Nanobody substitutions against the trigger factor PPIase domain

The target is the FKBP-type PPIase domain of trigger factor from Mycoplasmopsis synoviae.

Target sequence: GDEVLFDFKGYIDGEAFEGGEAEDYSLVLGSAQFIAGFEEQLLGKKAGWKGEIKATFPSTYYVKNYRDKEATFEINLKEVRRVNSL

Starting nanobody, numbered sequentially along the chain: QVQLQESGGGLVQAGGSLRLSCAASERTKSIAIVGWFRQGPGKEREFAAAIYRYDGSTYYADSVKGRFTISRDNDKNTVYLQMNSLKPDDTAVYYCAAIPGPRSGDVDDESTYSYWGQGTQVTVSS

In silico complex, binder last:
Amino acid sequence: GDEVLFDFKGYIDGEAFEGGEAEDYSLVLGSAQFIAGFEEQLLGKKAGWKGEIKATFPSTYYVKNYRDKEATFEINLKEVRRVNSL
Amino acid sequence: QVQLQESGGGLVQAGGSLRLSCAASERTKSIAIVGWFRQGPGKEREFAAAIYRYDGSTYYADSVKGRFTISRDNDKNTVYLQMNSLKPDDTAVYYCAAIPGPRSGDVDDESTYSYWGQGTQVTVSS
Repeated sequence: GDEVLFDFKGYIDGEAFEGGEAEDYSLVLGSAQFIAGFEEQLLGKKAGWKGEIKATFPSTYYVKNYRDKEATFEINLKEVRRVNSL
Repeated sequence: QVQLQESGGGLVQAGGSLRLSCAASERTKSIAIVGWFRQGPGKEREFAAAIYRYDGSTYYADSVKGRFTISRDNDKNTVYLQMNSLKPDDTAVYYCAAIPGPRSGDVDDESTYSYWGQGTQVTVSS
């Protein structure tokens, strides 16, 4: 899948949570590296897209306080690159 | 972009101690977990220890429990690995690694970690 460079900031019940934000994060879409449903919502978006996505932490998540919580992530999609672009 | 830099490695006699440091180049708001992995000669990289940023929970591989202690200093964006009672089998390159919050996976699985340091060599002589 495509490699994206983006900022994100996550909220649970309207409150920002620890580890829930980053700037200039690189991710290969479809790699299953983020919680389920997250990466799919970035498929087909173009550089410059800003919006919200929602994803739910699994019941087995390693941070106990986030288990089964739905988070809303504010996204700023900065770059979209094909795999193997350097 | 988060960069991690390990320090504190070196040569030590069996039974000795070392403290490793892992400094992050950016604010730790994007980092939920910091972990240490190690790779001995001819071996695959394996988990050693990890610490959750805000609940303080620690995890240790069985091979280091009771001998290694992970801790952190949030004001310095630094995590420490205190290694006591070192054995020749602890000889390895030690890597600091970090997880942003929304990552899936397990804390002891290296594929869960997004950011990696360059490694620092620890050599324990018999």

All structures and effects on binding described here are computational predictions, not measurements.

1. K29R+Y52W+S104G. In the starting binder, Lys29 makes a backbone hydrogen bond with target Gly19 and rests on Glu21, Tyr52 grazes target Val63, and Ser104 hydrogen-bonds to target Ala32 and Gln33. Predicted affinity is severely compromised. No reliable pose emerges, and the loss cannot be assigned to any one substitution.

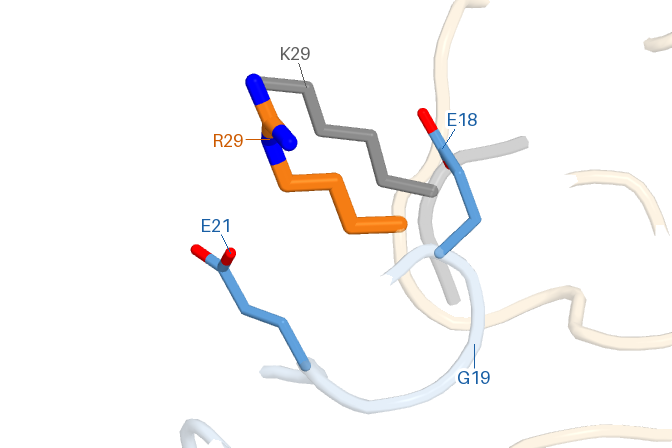
K29R near target Glu18, Gly19 and Glu21, with the old side chain gray, the new one orange and target residues blue. The close-ups each come from a single predicted structure, whose polar contacts are dashed; only those that persist from model to model count as bonds in the text.

2. S104V. This removes the hydroxyl that bonds to the backbone of target Ala32 and Gln33. The mutant is likely a wash and is not kept. Valine retains the backbone bond to Gln33 and lies against target Gln33, Phe34 and Ile35, so nonpolar contact may offset the lost bonds.

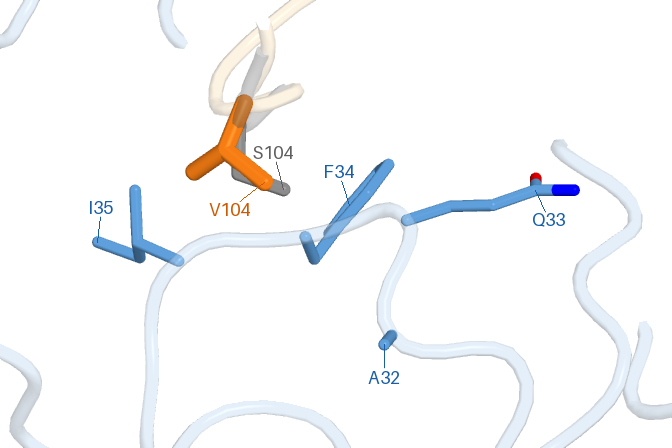
S104V beside target Ala32, Gln33, Phe34 and Ile35.

3. R103L. Binder Arg103 hydrogen-bonds to target Gln33, leans on Phe34 and bonds through its backbone to Tyr61 and Tyr62. The substitution pushes predicted binding downward. The pose becomes uncertain, perhaps because leucine lacks arginine's reach and polar tip.

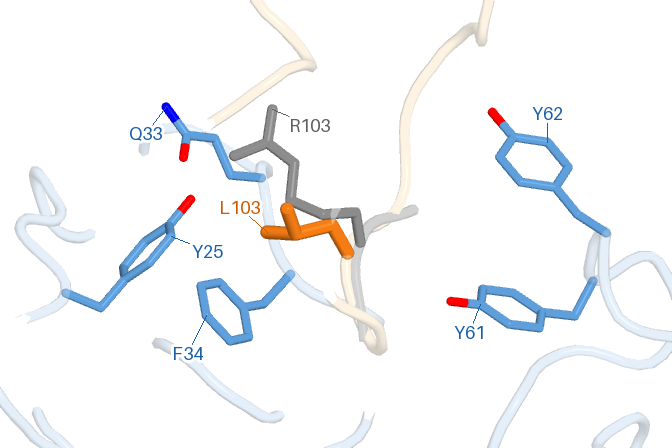
R103L among target Tyr25, Gln33, Phe34, Tyr61 and Tyr62.

4. P100T. Binder Pro100 sits against target Tyr25. Computed affinity increases greatly over the start, and this mutant becomes the working design. Thr100 keeps that contact and adds a backbone hydrogen bond to Tyr25, while binder Thr112 gains target Tyr62 and binder Ser30 leaves target Ala22. Removing the proline ring frees a backbone NH and may let CDR3 settle better.

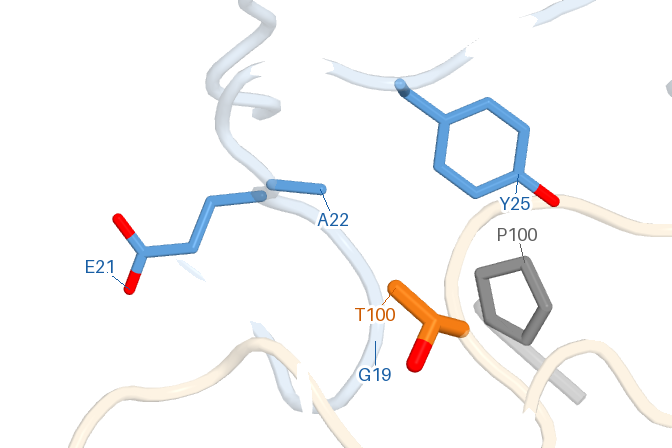
P100T with target Gly19, Glu21, Ala22 and Tyr25.

5. K29R. Binder Lys29 now contacts target Ala16, Phe17 and Glu21, with backbone bonds to Gly19, Gly20 and Glu21. The change is neutral for modelled binding and is not kept. Arginine forms a salt bridge with target Glu18 but gives up Phe17 and the bonds to Gly20 and Glu21, apparently an even trade.

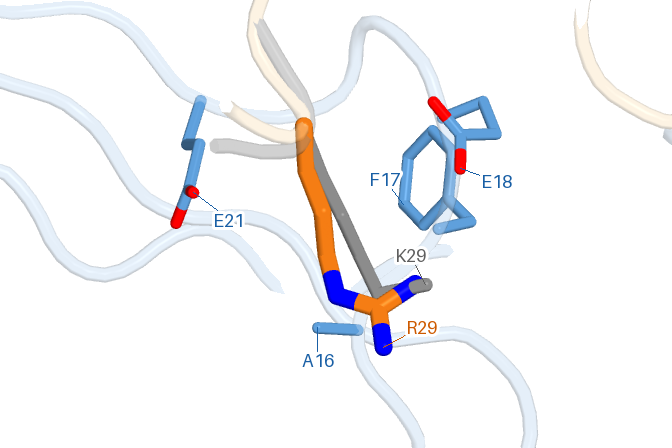
K29R with target Ala16, Phe17, Glu18 and Glu21.

6. A32H+Y54K+G105S. Binder Ala32 brushes target Glu18 and Gly19, binder Tyr54 rests on Glu18, and binder Gly105 just reaches target Tyr62. Introducing these is expected to lower binding sharply. His32 presses on Glu18 and Gly19, Lys54 scarcely meets Glu18 despite its opposite charge, and Ser105 stays peripheral. Crowding by histidine is possible, but no substitution is isolated.

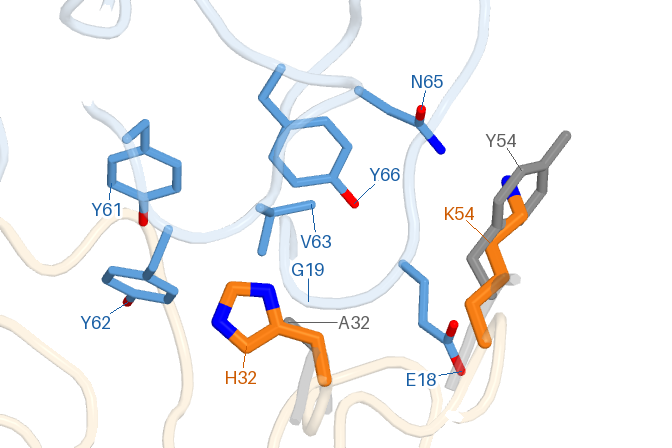
A32H+Y54K with target residues including Glu18, Gly19, Tyr62 and Val63.

7. K29R+S30L+G105S. Binder Lys29 lies along the target stretch from Ala16 to Glu21, binder Ser30 bonds to the Glu21 backbone, and binder Gly105 skims target Tyr62. Predicted affinity is heavily compromised, and the binder cannot be placed reliably. Since K29R alone is neutral, suspicion falls on S30L, G105S or the combination.

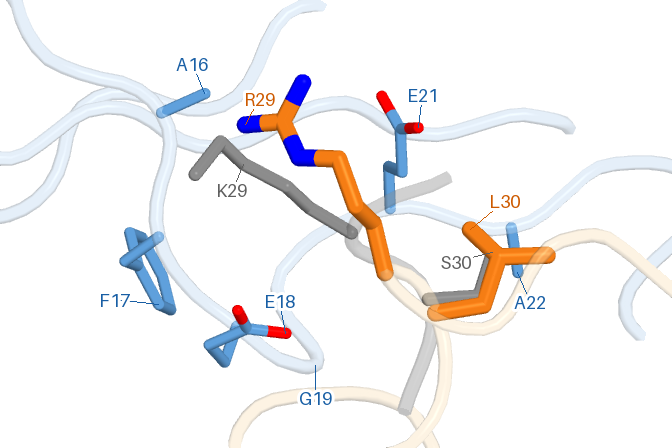
K29R+S30L with target Ala16, Phe17, Glu18, Gly19, Glu21 and Ala22.

8. D55Q+P102V+S104Y. Binder Pro102 nestles among target Phe8, Phe34, Ile35, Phe38, Phe57 and Phe73. Binder Asp55 grazes target Asn65, and binder Ser104 shares a backbone bond with target Gln33. The mutant is likely a major setback. It has no dependable pose, though disturbing the fit in and beside the aromatic pocket is a plausible cause.

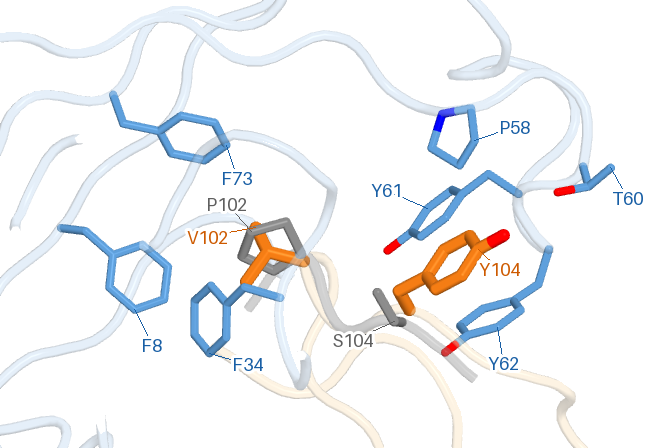
P102V+S104Y with target residues including Phe8, Phe34, Tyr61 and Phe73.

9. Y59F+R103N+D106E. Binder Tyr59 hydrogen-bonds to the backbone of target Tyr62, which binder Asp106 touches lightly, and binder Arg103 bonds to target Tyr25 and leans on Phe34. Together the substitutions push predicted binding downward. Phe59 loses its bond, Asn103 keeps only backbone bonds to target Tyr61 and Tyr62, and Glu106 makes no lasting contact. Binder Thr100 also loses its bond to Tyr25, so a thinner polar network may be responsible.

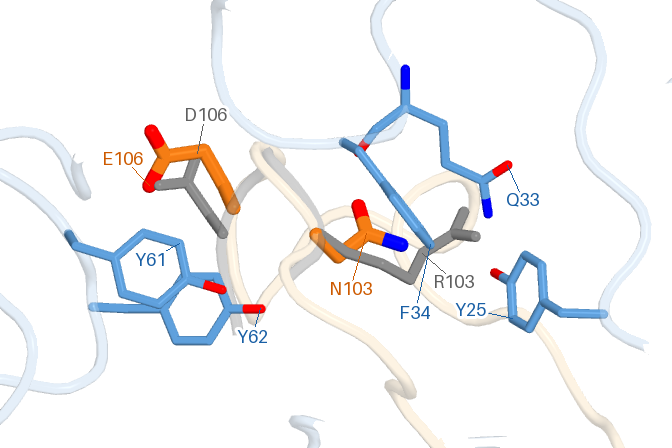
R103N+D106E with target Tyr25, Gln33, Phe34, Tyr61 and Tyr62.

10. K29R+Y52N+G101L. Binder Lys29 and Gly101 both make backbone bonds with target Gly19, while binder Tyr52 contacts target Val63 and bonds to Tyr66. Computed affinity increases, and this mutant becomes the working design. Arg29 forms a salt bridge with target Glu18, Asn52 bonds to the target Tyr62 backbone, and Leu101 covers target Phe17, Gly19 and Tyr61. New hydrophobic contact may outweigh several lost backbone bonds, including that of binder Thr100, but the credit cannot be divided.

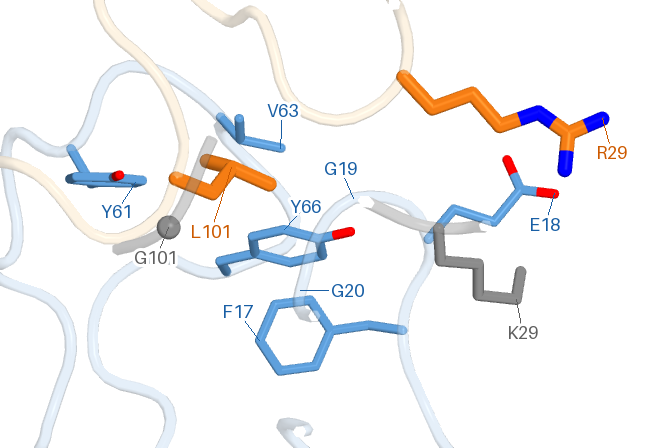
G101L+K29R with target residues including Phe17, Glu18, Gly19 and Tyr61.

11. L101A. This trims the leucine lying on target Phe17, Gly19 and Tyr61. The change badly hurts modelled binding. Alanine contacts target Phe57, Tyr61 and Tyr66, which suggests that the loop shifts. Lost bulk may matter, although glycine serves here in earlier designs, so size is not the whole explanation.

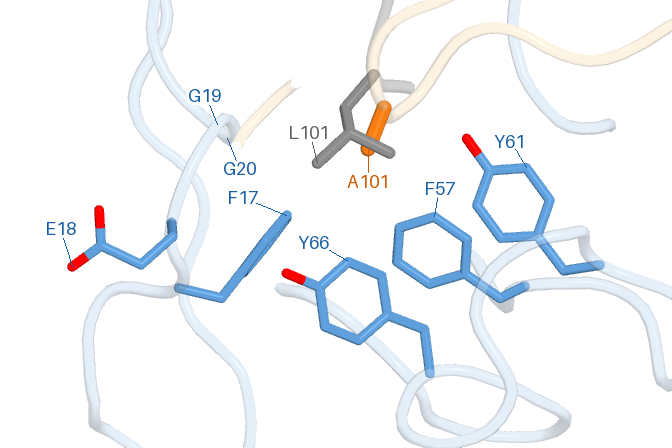
L101A with target residues including Phe17, Gly19, Phe57, Tyr61 and Tyr66.

12. P102I. Binder Pro102 occupies the target's phenylalanine pocket and shares a backbone bond with Ile35. Introducing isoleucine is expected to lower binding steeply. It still meets the phenylalanines, keeps that bond and adds another to target Tyr61, so the contacts hardly explain the loss. Proline's ring may hold the loop in a suitable shape.

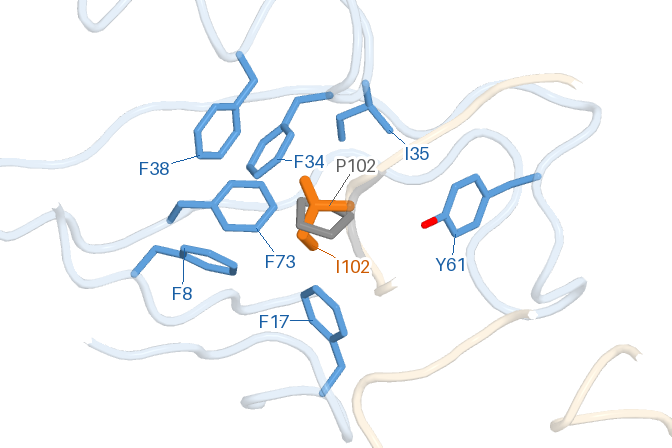
P102I among target Phe8, Phe17, Phe34, Ile35, Phe38, Tyr61 and Phe73.

13. D55V. Binder Asp55 makes only glancing contact with target Lys64. Predicted affinity is strongly compromised. Valine finds no stable partner, and the contacts offer little explanation. Aspartate may support the CDR2 turn or attract the lysine from a distance.

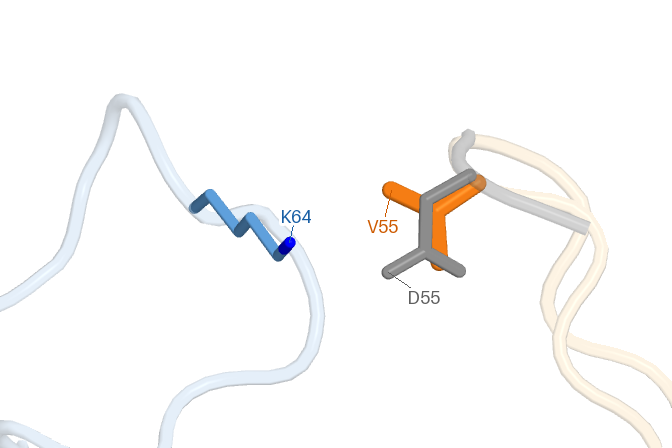
D55V near target Lys64.

14. S104G. Binder Ser104 shares a backbone bond with target Gln33 and rests on Ile35. The substitution is likely a large setback. The bond survives, but binder positions 104 and 102 both stop packing against Ile35. Given that valine is tolerated in the starting design, a small side chain probably steadies this segment as glycine cannot.

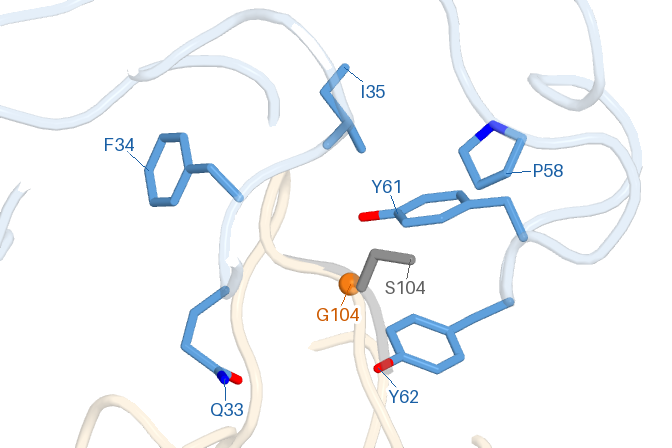
S104G with target Gln33, Phe34, Ile35, Pro58, Tyr61 and Tyr62.

15. R29S+L101S+R103K. Binder Arg29 pairs with target Glu18, Leu101 covers target Phe17, Gly19 and Tyr61, and Arg103 bonds to target Tyr25 and Gln33. The substitutions push predicted binding far downward. No trustworthy pose remains. Shortening all three side chains probably costs both polar and hydrophobic contact, in unknown shares.

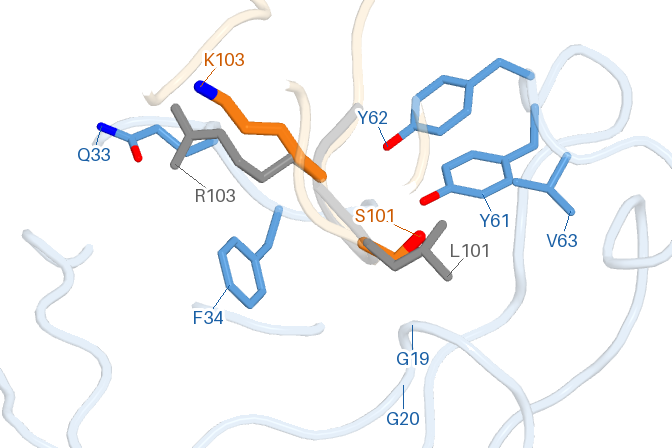
L101S+R103K with target residues including Gly19, Gln33, Phe34 and Tyr61.

16. I99S. Binder Ile99 lies against target Tyr62. Computed affinity decreases greatly relative to the working design. Serine hydrogen-bonds to Tyr62 instead, and binder Arg29 leaves target Glu18 for Gly19 and Glu21. A polar bond seems a poor replacement for hydrophobic cover on this ring.

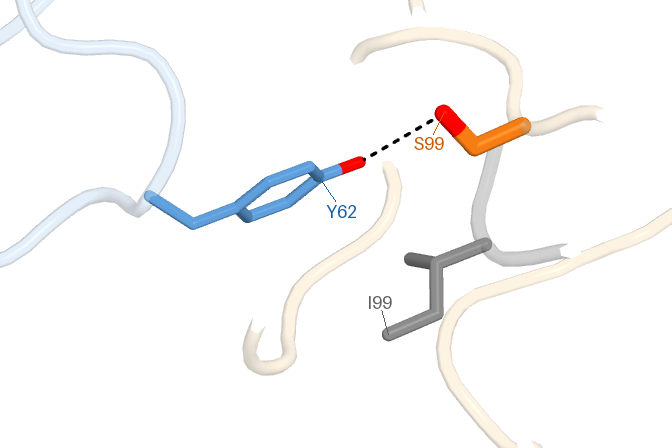
I99S beside target Tyr62.

17. S114A. Binder Ser114 only skims target Tyr25. The change helps modelled binding and joins the working design. Alanine touches Tyr25 just as lightly, so the contacts do not explain the gain. An effect on the base of CDR3 is possible.

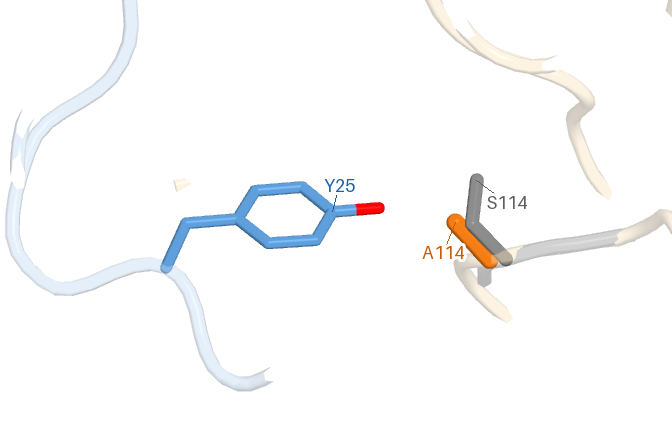
S114A near target Tyr25.

18. Y54S. Binder Tyr54 now rests on target Val63. Introducing serine is expected to leave binding about intact, and it is not kept. Ser54 grazes target Glu18, binder Ala32 loses target Tyr62, and binder Arg29 and Ser30 gain contacts with target Glu21. This CDR1 rearrangement may compensate for the missing ring.

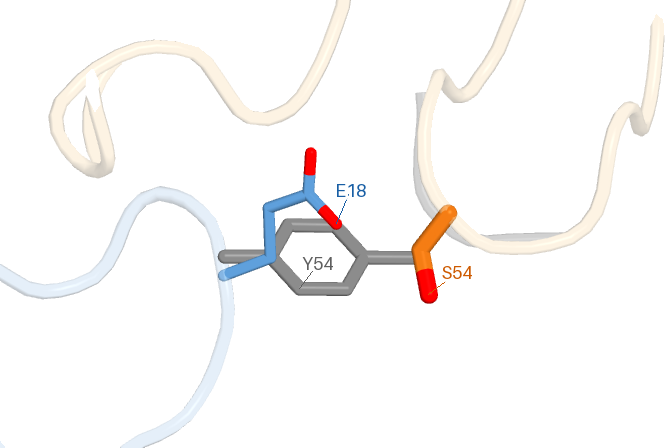
Y54S near target Glu18, with the old binder laid onto the new pose.

The best design overall is mutant 17, which carries K29R+Y52N+P100T+G101L+S114A. It is predicted to bind far better than the start, with a confidently modelled interface.

Final sequence: QVQLQESGGGLVQAGGSLRLSCAASERTRSIAIVGWFRQGPGKEREFAAAINRYDGSTYYADSVKGRFTISRDNDKNTVYLQMNSLKPDDTAVYYCAAITLPRSGDVDDESTYAYWGQGTQVTVSS

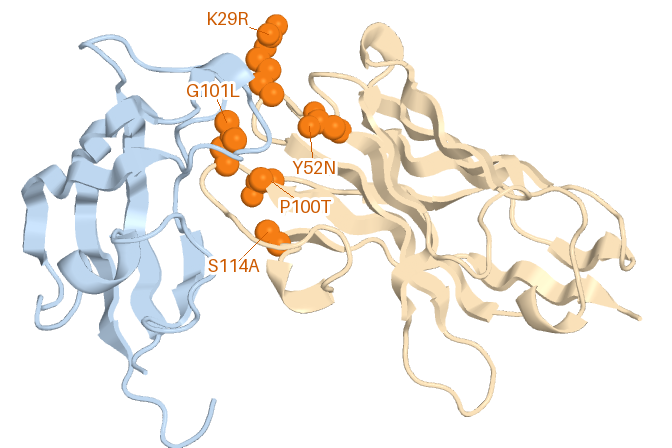
The final complex, with the target pale blue, the binder pale orange and side chains that differ from the start as orange spheres.

The predictions favor an interface carried by CDR3. The binder does best with Pro102 in the target's phenylalanine pocket, hydrophobic Ile99 against target Tyr62, and Leu101 against target Gly19 and Tyr61. Long, polar Arg103 reaches target Tyr25 and Gln33, and position 104 suits a small side chain beside target Ile35. Threonine in place of proline at 100 gives the largest predicted gain, and alanine at 114 adds to it. Binder Arg29 and Asn52 are supported only as part of a combination, while position 54 tolerates serine.

The predictions argue against shrinking binder Ile99 or Leu101, replacing Pro102 or Arg103, and placing glycine at 104. They also favor keeping binder Asp55, where valine is costly even though the position has little direct contact with the target.